# A nanobody against an AsnC-family regulator

The surface this nanobody covers is a positively charged helix beside an exposed β-strand. It belongs to a putative AsnC-family transcriptional regulator from Nitrososphaerota, and the sequence may be just one domain of that protein.

Target sequence: MCMINMSRAFVFLNCDIGAGPEIINEMKTIAGVSDAVQVSGIYDIVAKVTEESKENIVMLVKKIRRIDNVRSSLTMIVAEDSKSLAGAV

Starting nanobody: QVQLVESGGGLVQAGGSLRLSCAASGNIFRIEEVGWYRQTPGSQRELVATIDGDAFNNAGNTNYVDSVKGRFTISGDNAKNTVYLQMSSLKPEDTAVYYCNLDDAISGPLHIIKYWGQGTQVTVSS

Structure prediction before any mutation:
């Protein structure tokens, strides 16, 4: 039986002041994006993304970066979902 | 830090041509993408053209929004750290402020900082 392994990542964004709610609304329209919320601290928004591969996560984050008023993105791929067999947990 | 300066905008008649320039300066780590965007009053900024990869060396895939395909060309000149938008067969609907954007991968491909220029006005009269 062939199983599809999904990759998960957390994406952190900085954005223009006051733009957070509109950016989150646009992110919610992108398949694979969940849990997009405003946060306080060094970043303004955090979201969870899920795709079939790391390459697809990079493509999805490129879509996010093109949303108006996004200024930066940091993507942290979940290590156990990166297909490492070292995590034979 | 990276600074982008656009130039080459102006007033042109429909059917005419312009070349926009985007000169980059500062410490670029690794170019992920360079692009041209445009904006009219009351609308969101829209993508016009991009090169993903080393745009200054014309290395990478180019992408265009459908409304400009065959009329606009994005290219680079490494000697001048400059990316161009050659605009031909201009139409009144191309009237906008054009912005240059550079995505710098400052710590591998997963950490991107976006830089923008101040914009250059293009006005196409009918």
């Amino acid at each position: 039986m062939c199983m599809i392994n999904m990759s998960r990542a957390f994406v952190f964004l900085n954005c223009d002041i006051g733009a957070g709610p509109e950016i989150i609304n646009e992110m919610k329209t992108i398949a694979g994006v969940s849990d997009a919320v405003q946060v306080s601290g060094i970043y303004d928004i955090v979201a969870k993304v899920t795709e079939e591969s790391k390459e697809n996560i990079v493509m999805l984050v490129k879509k996010i970066r093109r949303i108006d008023n996004v200024r930066s993105s940091l993507t942290m791929i979940v290590a156990e979902d990166s297909k490492s067999l070292a995590g034979a947990v | 830090q990276v600074q982008l300066v656009e130039s080459g905008g102006g007033l042109v008649q429909a059917g005419g041509s312009l070349r926009l320039s985007c000169a980059a300066s500062g410490n670029i780590f690794r170019i992920e993408e360079v692009g041209w965007y445009r904006q009219t009053p009351g609308s969101q900024r829209e993508l016009v053209a991009t090169i993903d990869g080393d745009a200054f060396n014309n290395a990478g895939n180019t992408n265009y929004v459908d409304s400009v395909k065959g009329r606009f060309t994005i290219s680079g000149d490494n000697a001048k750290n400059t990316v161009y938008l050659q605009m031909s067969s201009l139409k009144p609907e191309d009237t906008a402020v054009y912005y240059c954007n550079l995505d710098d991968a400052i710590s591998g491909p997963l950490h991107i900082i976006k830089y923008w220029g101040q914009g250059t006005q293009v006005t196409v009269s009918s």

The target's helix presents Val58, Lys62, Arg65 and Arg66, and its strand runs from Arg71 to Ile77. All structures and changes in binding are computed, and none was confirmed by measurement. Numbering is sequential along each chain. Every substitution is made in the binder, on the best design so far, called the incumbent.

## The CDR3 strand and its neighbours

Round 1: what does I112V do in CDR3?

Result: it is predicted to be tolerated, and the incumbent stays. Like isoleucine, valine packs against target Arg65 and forms a backbone hydrogen bond with Ser73, probably because both are β-branched and suit a strand. Elsewhere, binder Asp52 gains a salt bridge to target Arg66, while binder Glu33 loses one to Lys62.

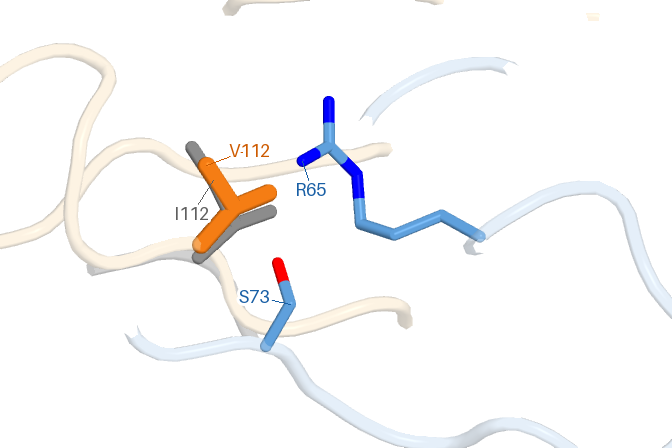
I112V beside target Arg65 and Ser73, with the old side chain gray, the new one orange and target residues blue. Throughout, dashed lines are the polar contacts of just the one model drawn; the text goes by what most predictions agree on, which may be fewer bonds.

Round 2: how does the CDR3 pair H111Y/K114F fare?

Result: it comes out behind in the prediction, with no reliable pose. In the incumbent, His111 rests on target Leu74, while Lys114 lies against target Arg65, Val70 and Arg71 and pairs with the Arg71 backbone. A rigid ring may fit there less well than flexible lysine, but either substitution could be responsible.

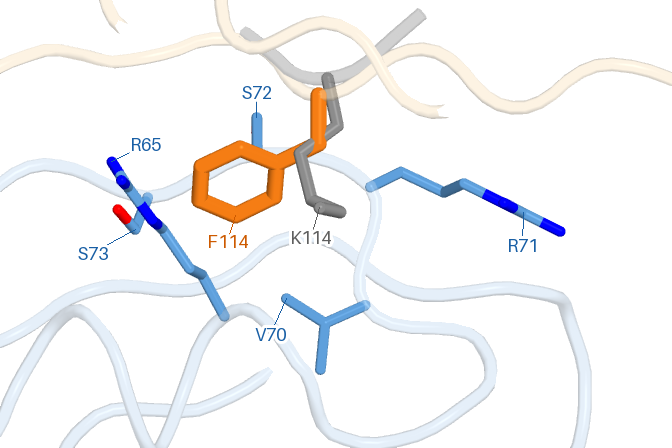
K114F with target Arg65, Val70 and Arg71 to Ser73.

Round 3: what follows from H111W/I112D/I113W?

Result: the modelled interaction gets much weaker, and the binder's placement is uncertain. These consecutive CDR3 residues originally meet the target strand, with Ile113 only grazing Arg71 and Ser72. Two bulky rings around an aspartate, a poor strand former, may disrupt the pairing.

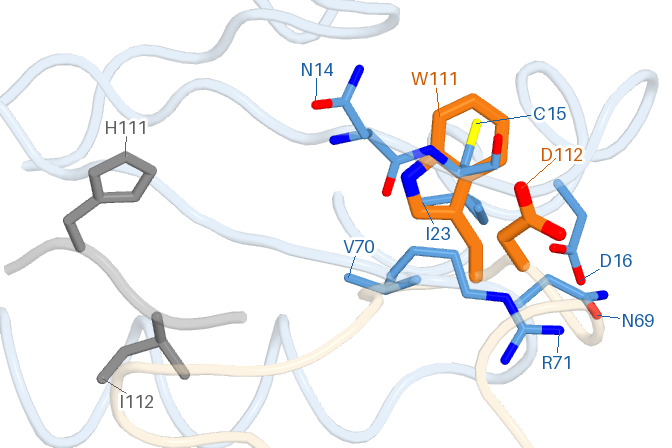
H111W and I112D laid onto the earlier pose, with target residues including Asn14 to Asp16 and Asn69 to Arg71.

Round 4: what happens with T50D/K114E?

Result: the pair is predicted to be severely damaging and yields no dependable pose. Thr50 in CDR2 only brushes target Arg66, whereas binder Lys114 packs beside target Arg65 and Arg71. Acids look like natural partners for these arginines, so charge matching alone seems a poor guide.

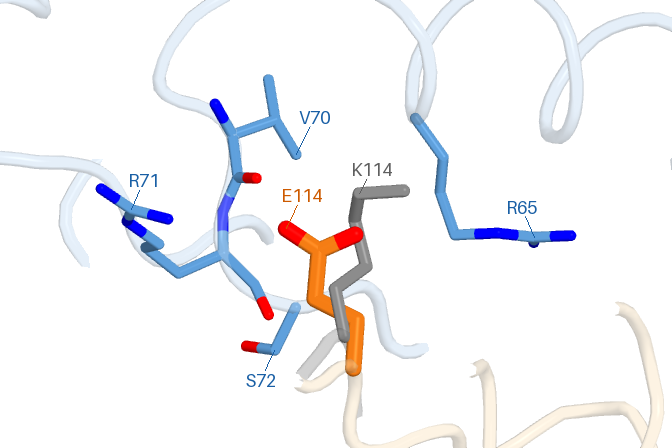
K114E laid onto the earlier pose, near target Arg65, Val70, Arg71 and Ser72.

Round 5: what is the effect of D52W/L110T/I112Q?

Result: the variant scores far below the incumbent, and its modelled position is unreliable. It removes the CDR2 acid that bridges to target Lys62, the leucine covering target Thr75 and Ile77, and the isoleucine against target Arg65. Lost charge pairing and lost hydrophobic packing could both contribute.

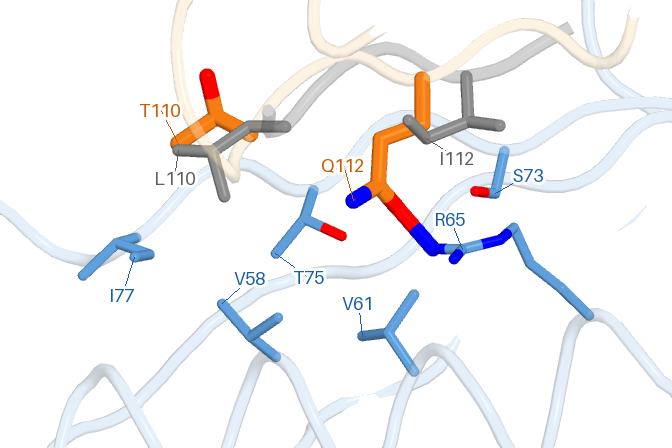
L110T and I112Q with target residues including Val58, Arg65, Thr75 and Ile77.

Round 6: where does H111L/K114G leave the design?

Result: it falls behind in the prediction, without a trustworthy pose. Leucine could plausibly replace histidine against target Leu74, but glycine has no side chain to supply lysine's packing and may loosen the strand. Their separate effects are unknown.

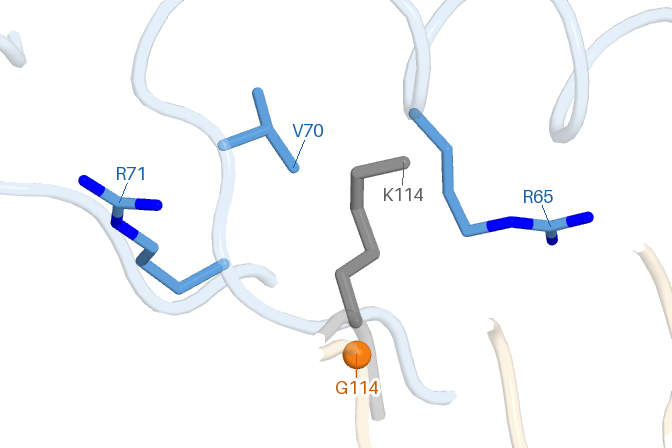
K114G laid onto the earlier pose, beside target Arg65, Val70 and Arg71.

Round 7: how does D52T/L110I/I112L compare?

Result: the predicted interaction is far weaker, with no settled pose. Threonine cannot reproduce the salt bridge from binder Asp52 to target Lys62. The CDR3 substitutions keep their hydrophobic character but change the branching against target Thr75 and Arg65, so shape may matter as well.

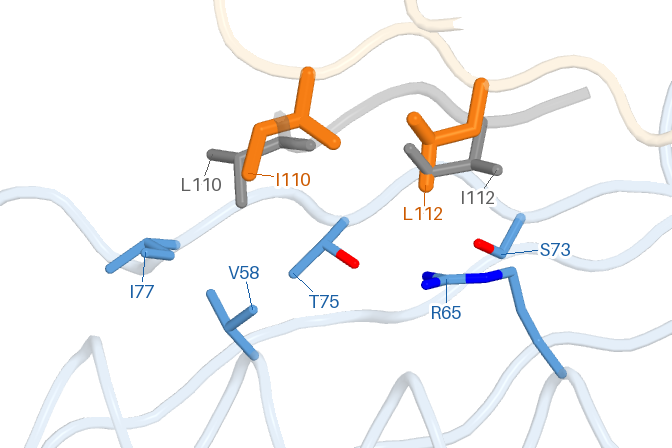
L110I and I112L laid onto the earlier pose, near target Val58, Arg65, Ser73, Thr75 and Ile77.

Round 8: what comes of D103N/L110K/I113P in CDR3?

Result: the combination is predicted to be damaging, and the pose is in doubt. Asparagine lacks the charge that paired Asp103 with target Arg65, lysine brings a charge toward target Ile77, and proline can distort a strand. Any of these might explain the decline.

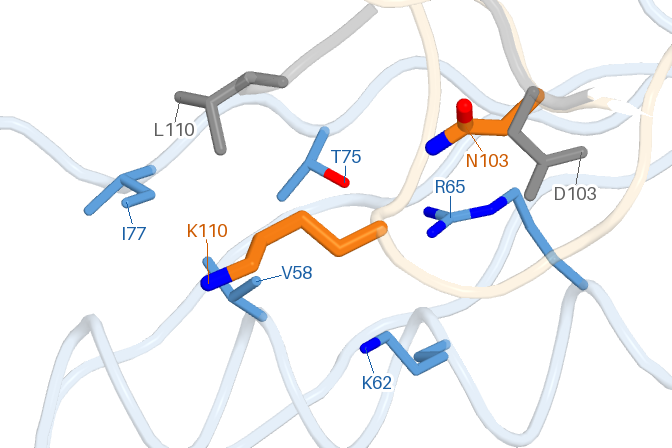
L110K and D103N laid onto the earlier pose, with target Val58, Lys62, Arg65, Thr75 and Ile77.

## Packing between the target's helix and strand

Round 9: what does I112Y change?

Result: the modelled interaction gets weaker. Tyrosine retains both the packing on target Arg65 and the backbone bond to Ser73, but binder framework residue Leu47 loses touch with target Arg66. Since valine was tolerated, the larger ring may be nudging the binder out of position.

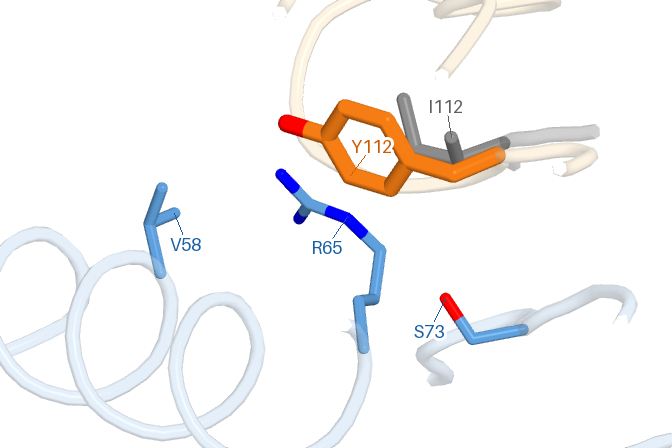
I112Y beside target Val58, Arg65 and Ser73.

Round 10: how does L110P perform?

Result: it scores far below the incumbent, and no convincing pose is predicted. Leu110 covers target Thr75 and Ile77 and hydrogen-bonds to the Thr75 backbone. Proline has no backbone NH and restricts the chain's geometry, so it probably breaks this pairing.

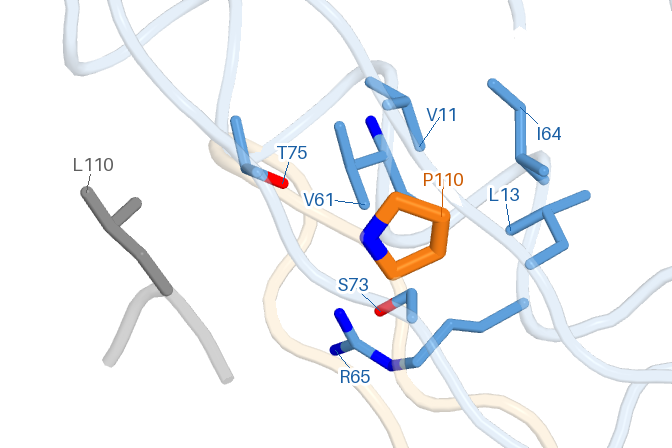
L110P laid onto the earlier pose, with target residues including Val61, Arg65, Ser73 and Thr75.

Round 11: and L110M?

Result: the prediction is essentially unchanged, so leucine stays. Methionine preserves leucine's contacts and also reaches target Val58. Its flexible, nonpolar side chain appears to suit the patch, though the added contact brings no evident gain.

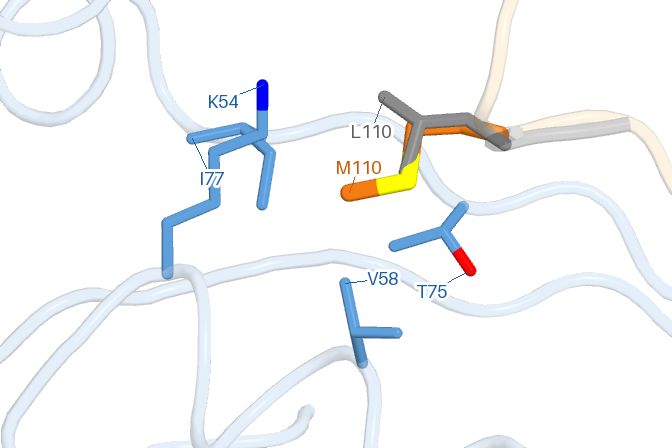
L110M among target Lys54, Val58, Thr75 and Ile77.

Round 12: what about A55G/L110Y?

Result: the pair comes out ahead in the prediction and becomes the incumbent. Tyr110 keeps the backbone bond and spans target Val58, Thr75 and Ile77, while position 55 in CDR2 makes no lasting contact before or after. The ring may fill the patch better, but methionine reached the same residues without benefit, and glycine could contribute by reshaping its loop.

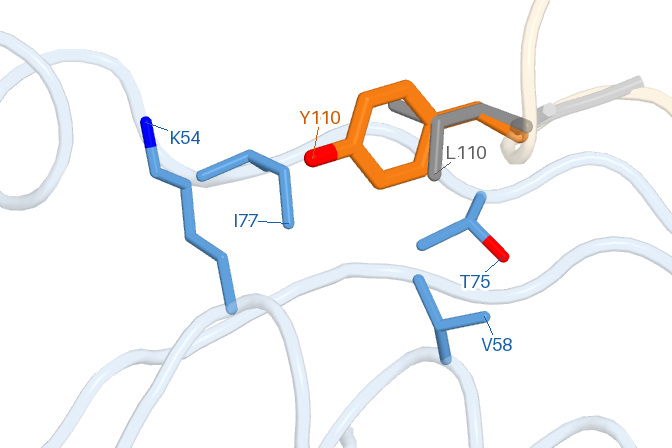
L110Y among target Lys54, Val58, Thr75 and Ile77.

## Around the basic helix

Round 13: what does D103E do?

Result: it is predicted to be advantageous and is carried forward. Glutamate keeps aspartate's salt bridge to target Arg65 and now also packs against that arginine, probably thanks to its extra methylene. Binder Lys114 gains a hydrogen bond to the backbone of target Val70.

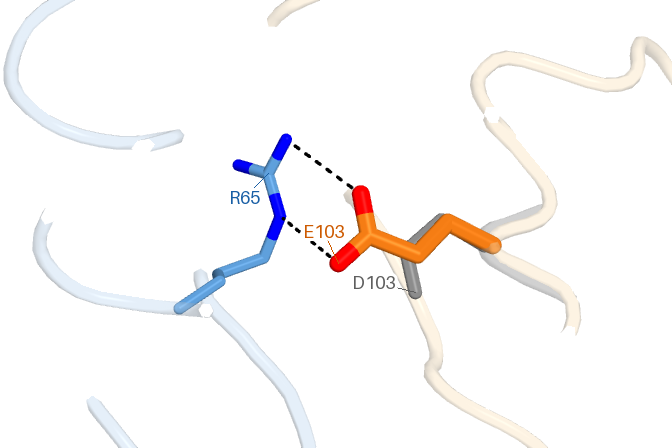
D103E facing target Arg65.

Round 14: how does E33D in CDR1 compare?

Result: it scores level with the incumbent in the prediction and is not kept. Glutamate bridges to target Lys62 and Arg66, whereas the shorter aspartate reaches only Lys62. One salt bridge from this position may be enough.

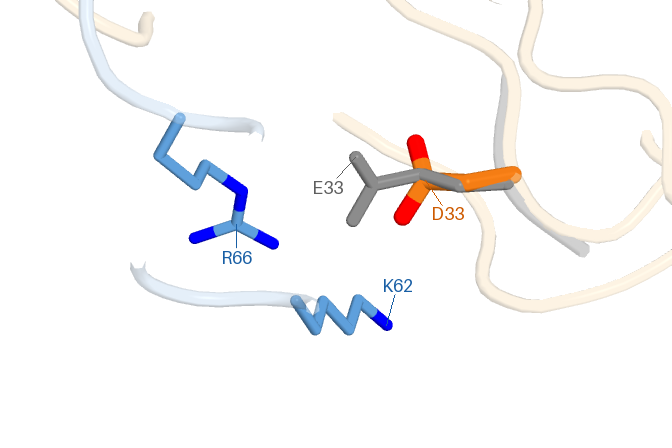
E33D with target Lys62 and Arg66.

Round 15: what follows from F29V/T50R/S107G?

Result: the modelled interaction gets stronger, and all three enter the incumbent. Binder positions 29 and 107 have no steady target contact in either form. Arg50 packs against target Arg66, which threonine only skimmed, despite their like charges. Arginines can stack, and nearby binder Glu33 and Asp52 may offset the repulsion, but no substitution here can be credited alone.

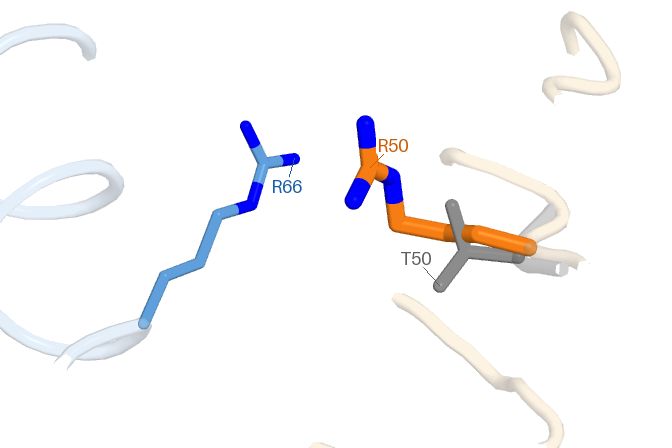
T50R next to target Arg66.

Round 16: what is the effect of E33Q/I112N?

Result: the pair is predicted to be damaging and is dropped. Asn112 keeps isoleucine's contacts and adds a hydrogen bond to target Arg65. However, neutral Gln33 loses the salt bridge to target Arg66, as does binder Asp52, and binder Arg50 no longer packs there. The collapse of this cluster may be the cause, though asparagine could share the blame.

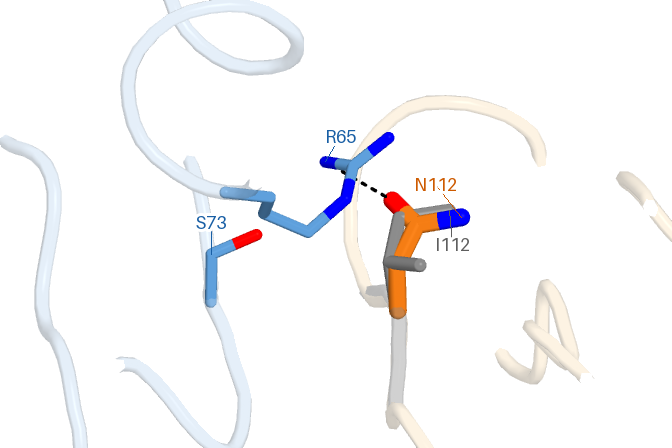
I112N beside target Arg65 and Ser73.

Round 17: how does E103M/P109K in CDR3 fare?

Result: it is predicted to be tolerated, and the incumbent stands. Met103 packs on target Arg65 without the salt bridge, Lys109 takes over proline's contact with target Val58, and binder Lys114 stops packing on Arg65. Packing at position 103 may matter more than charge, unless Lys109 compensates.

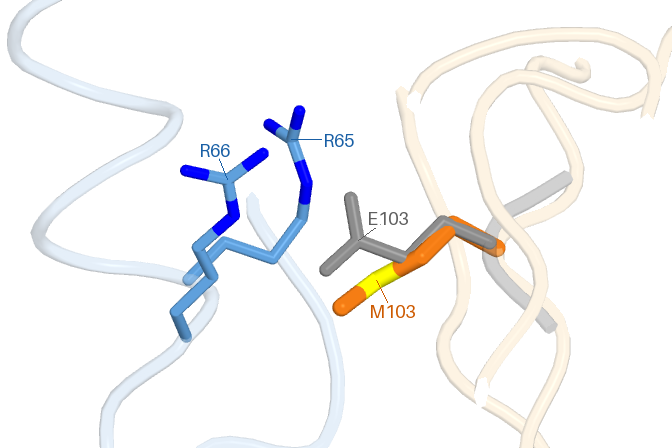
E103M near target Arg65 and Arg66.

## The whole interface

The best design is the one from round 15, carrying F29V/T50R/A55G/D103E/S107G/L110Y. It is predicted to bind far better than the start, with moderate confidence in the modelled interface.

Final nanobody: QVQLVESGGGLVQAGGSLRLSCAASGNIVRIEEVGWYRQTPGSQRELVARIDGDGFNNAGNTNYVDSVKGRFTISGDNAKNTVYLQMSSLKPEDTAVYYCNLEDAIGGPYHIIKYWGQGTQVTVSS

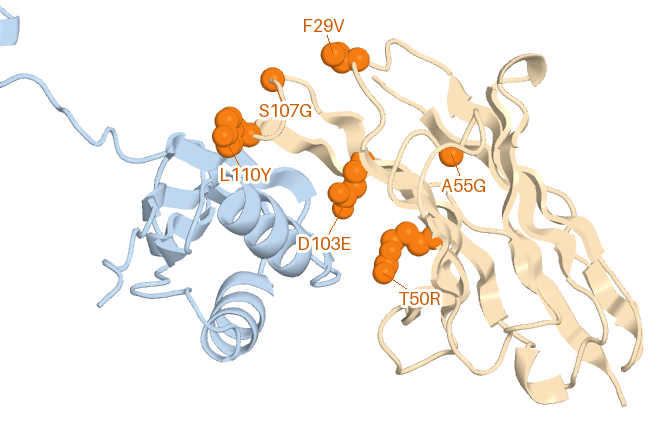
The final complex, with the target pale blue, the binder pale orange and side chains that differ from the start as orange spheres.

The predictions favor a CDR3 that pairs with the target strand, through backbone bonds from binder positions 110, 112 and 114 to target Thr75, Ser73 and Arg71. Position 110 suits a sizeable hydrophobic or aromatic side chain over target Val58, Thr75 and Ile77, and position 112 suits a compact, β-branched one. Binder His111 and Lys114 are best retained, although they were only ever replaced in combinations.

On the helix, the predictions favor a long side chain at binder position 103 against target Arg65, with glutamate ahead of aspartate. They also favor acids at binder positions 33 and 52, which join Arg50 around target Arg66. They argue against proline at 110, tyrosine at 112, combinations that remove those two acids, and adding negative charge simply because the target surface is positive.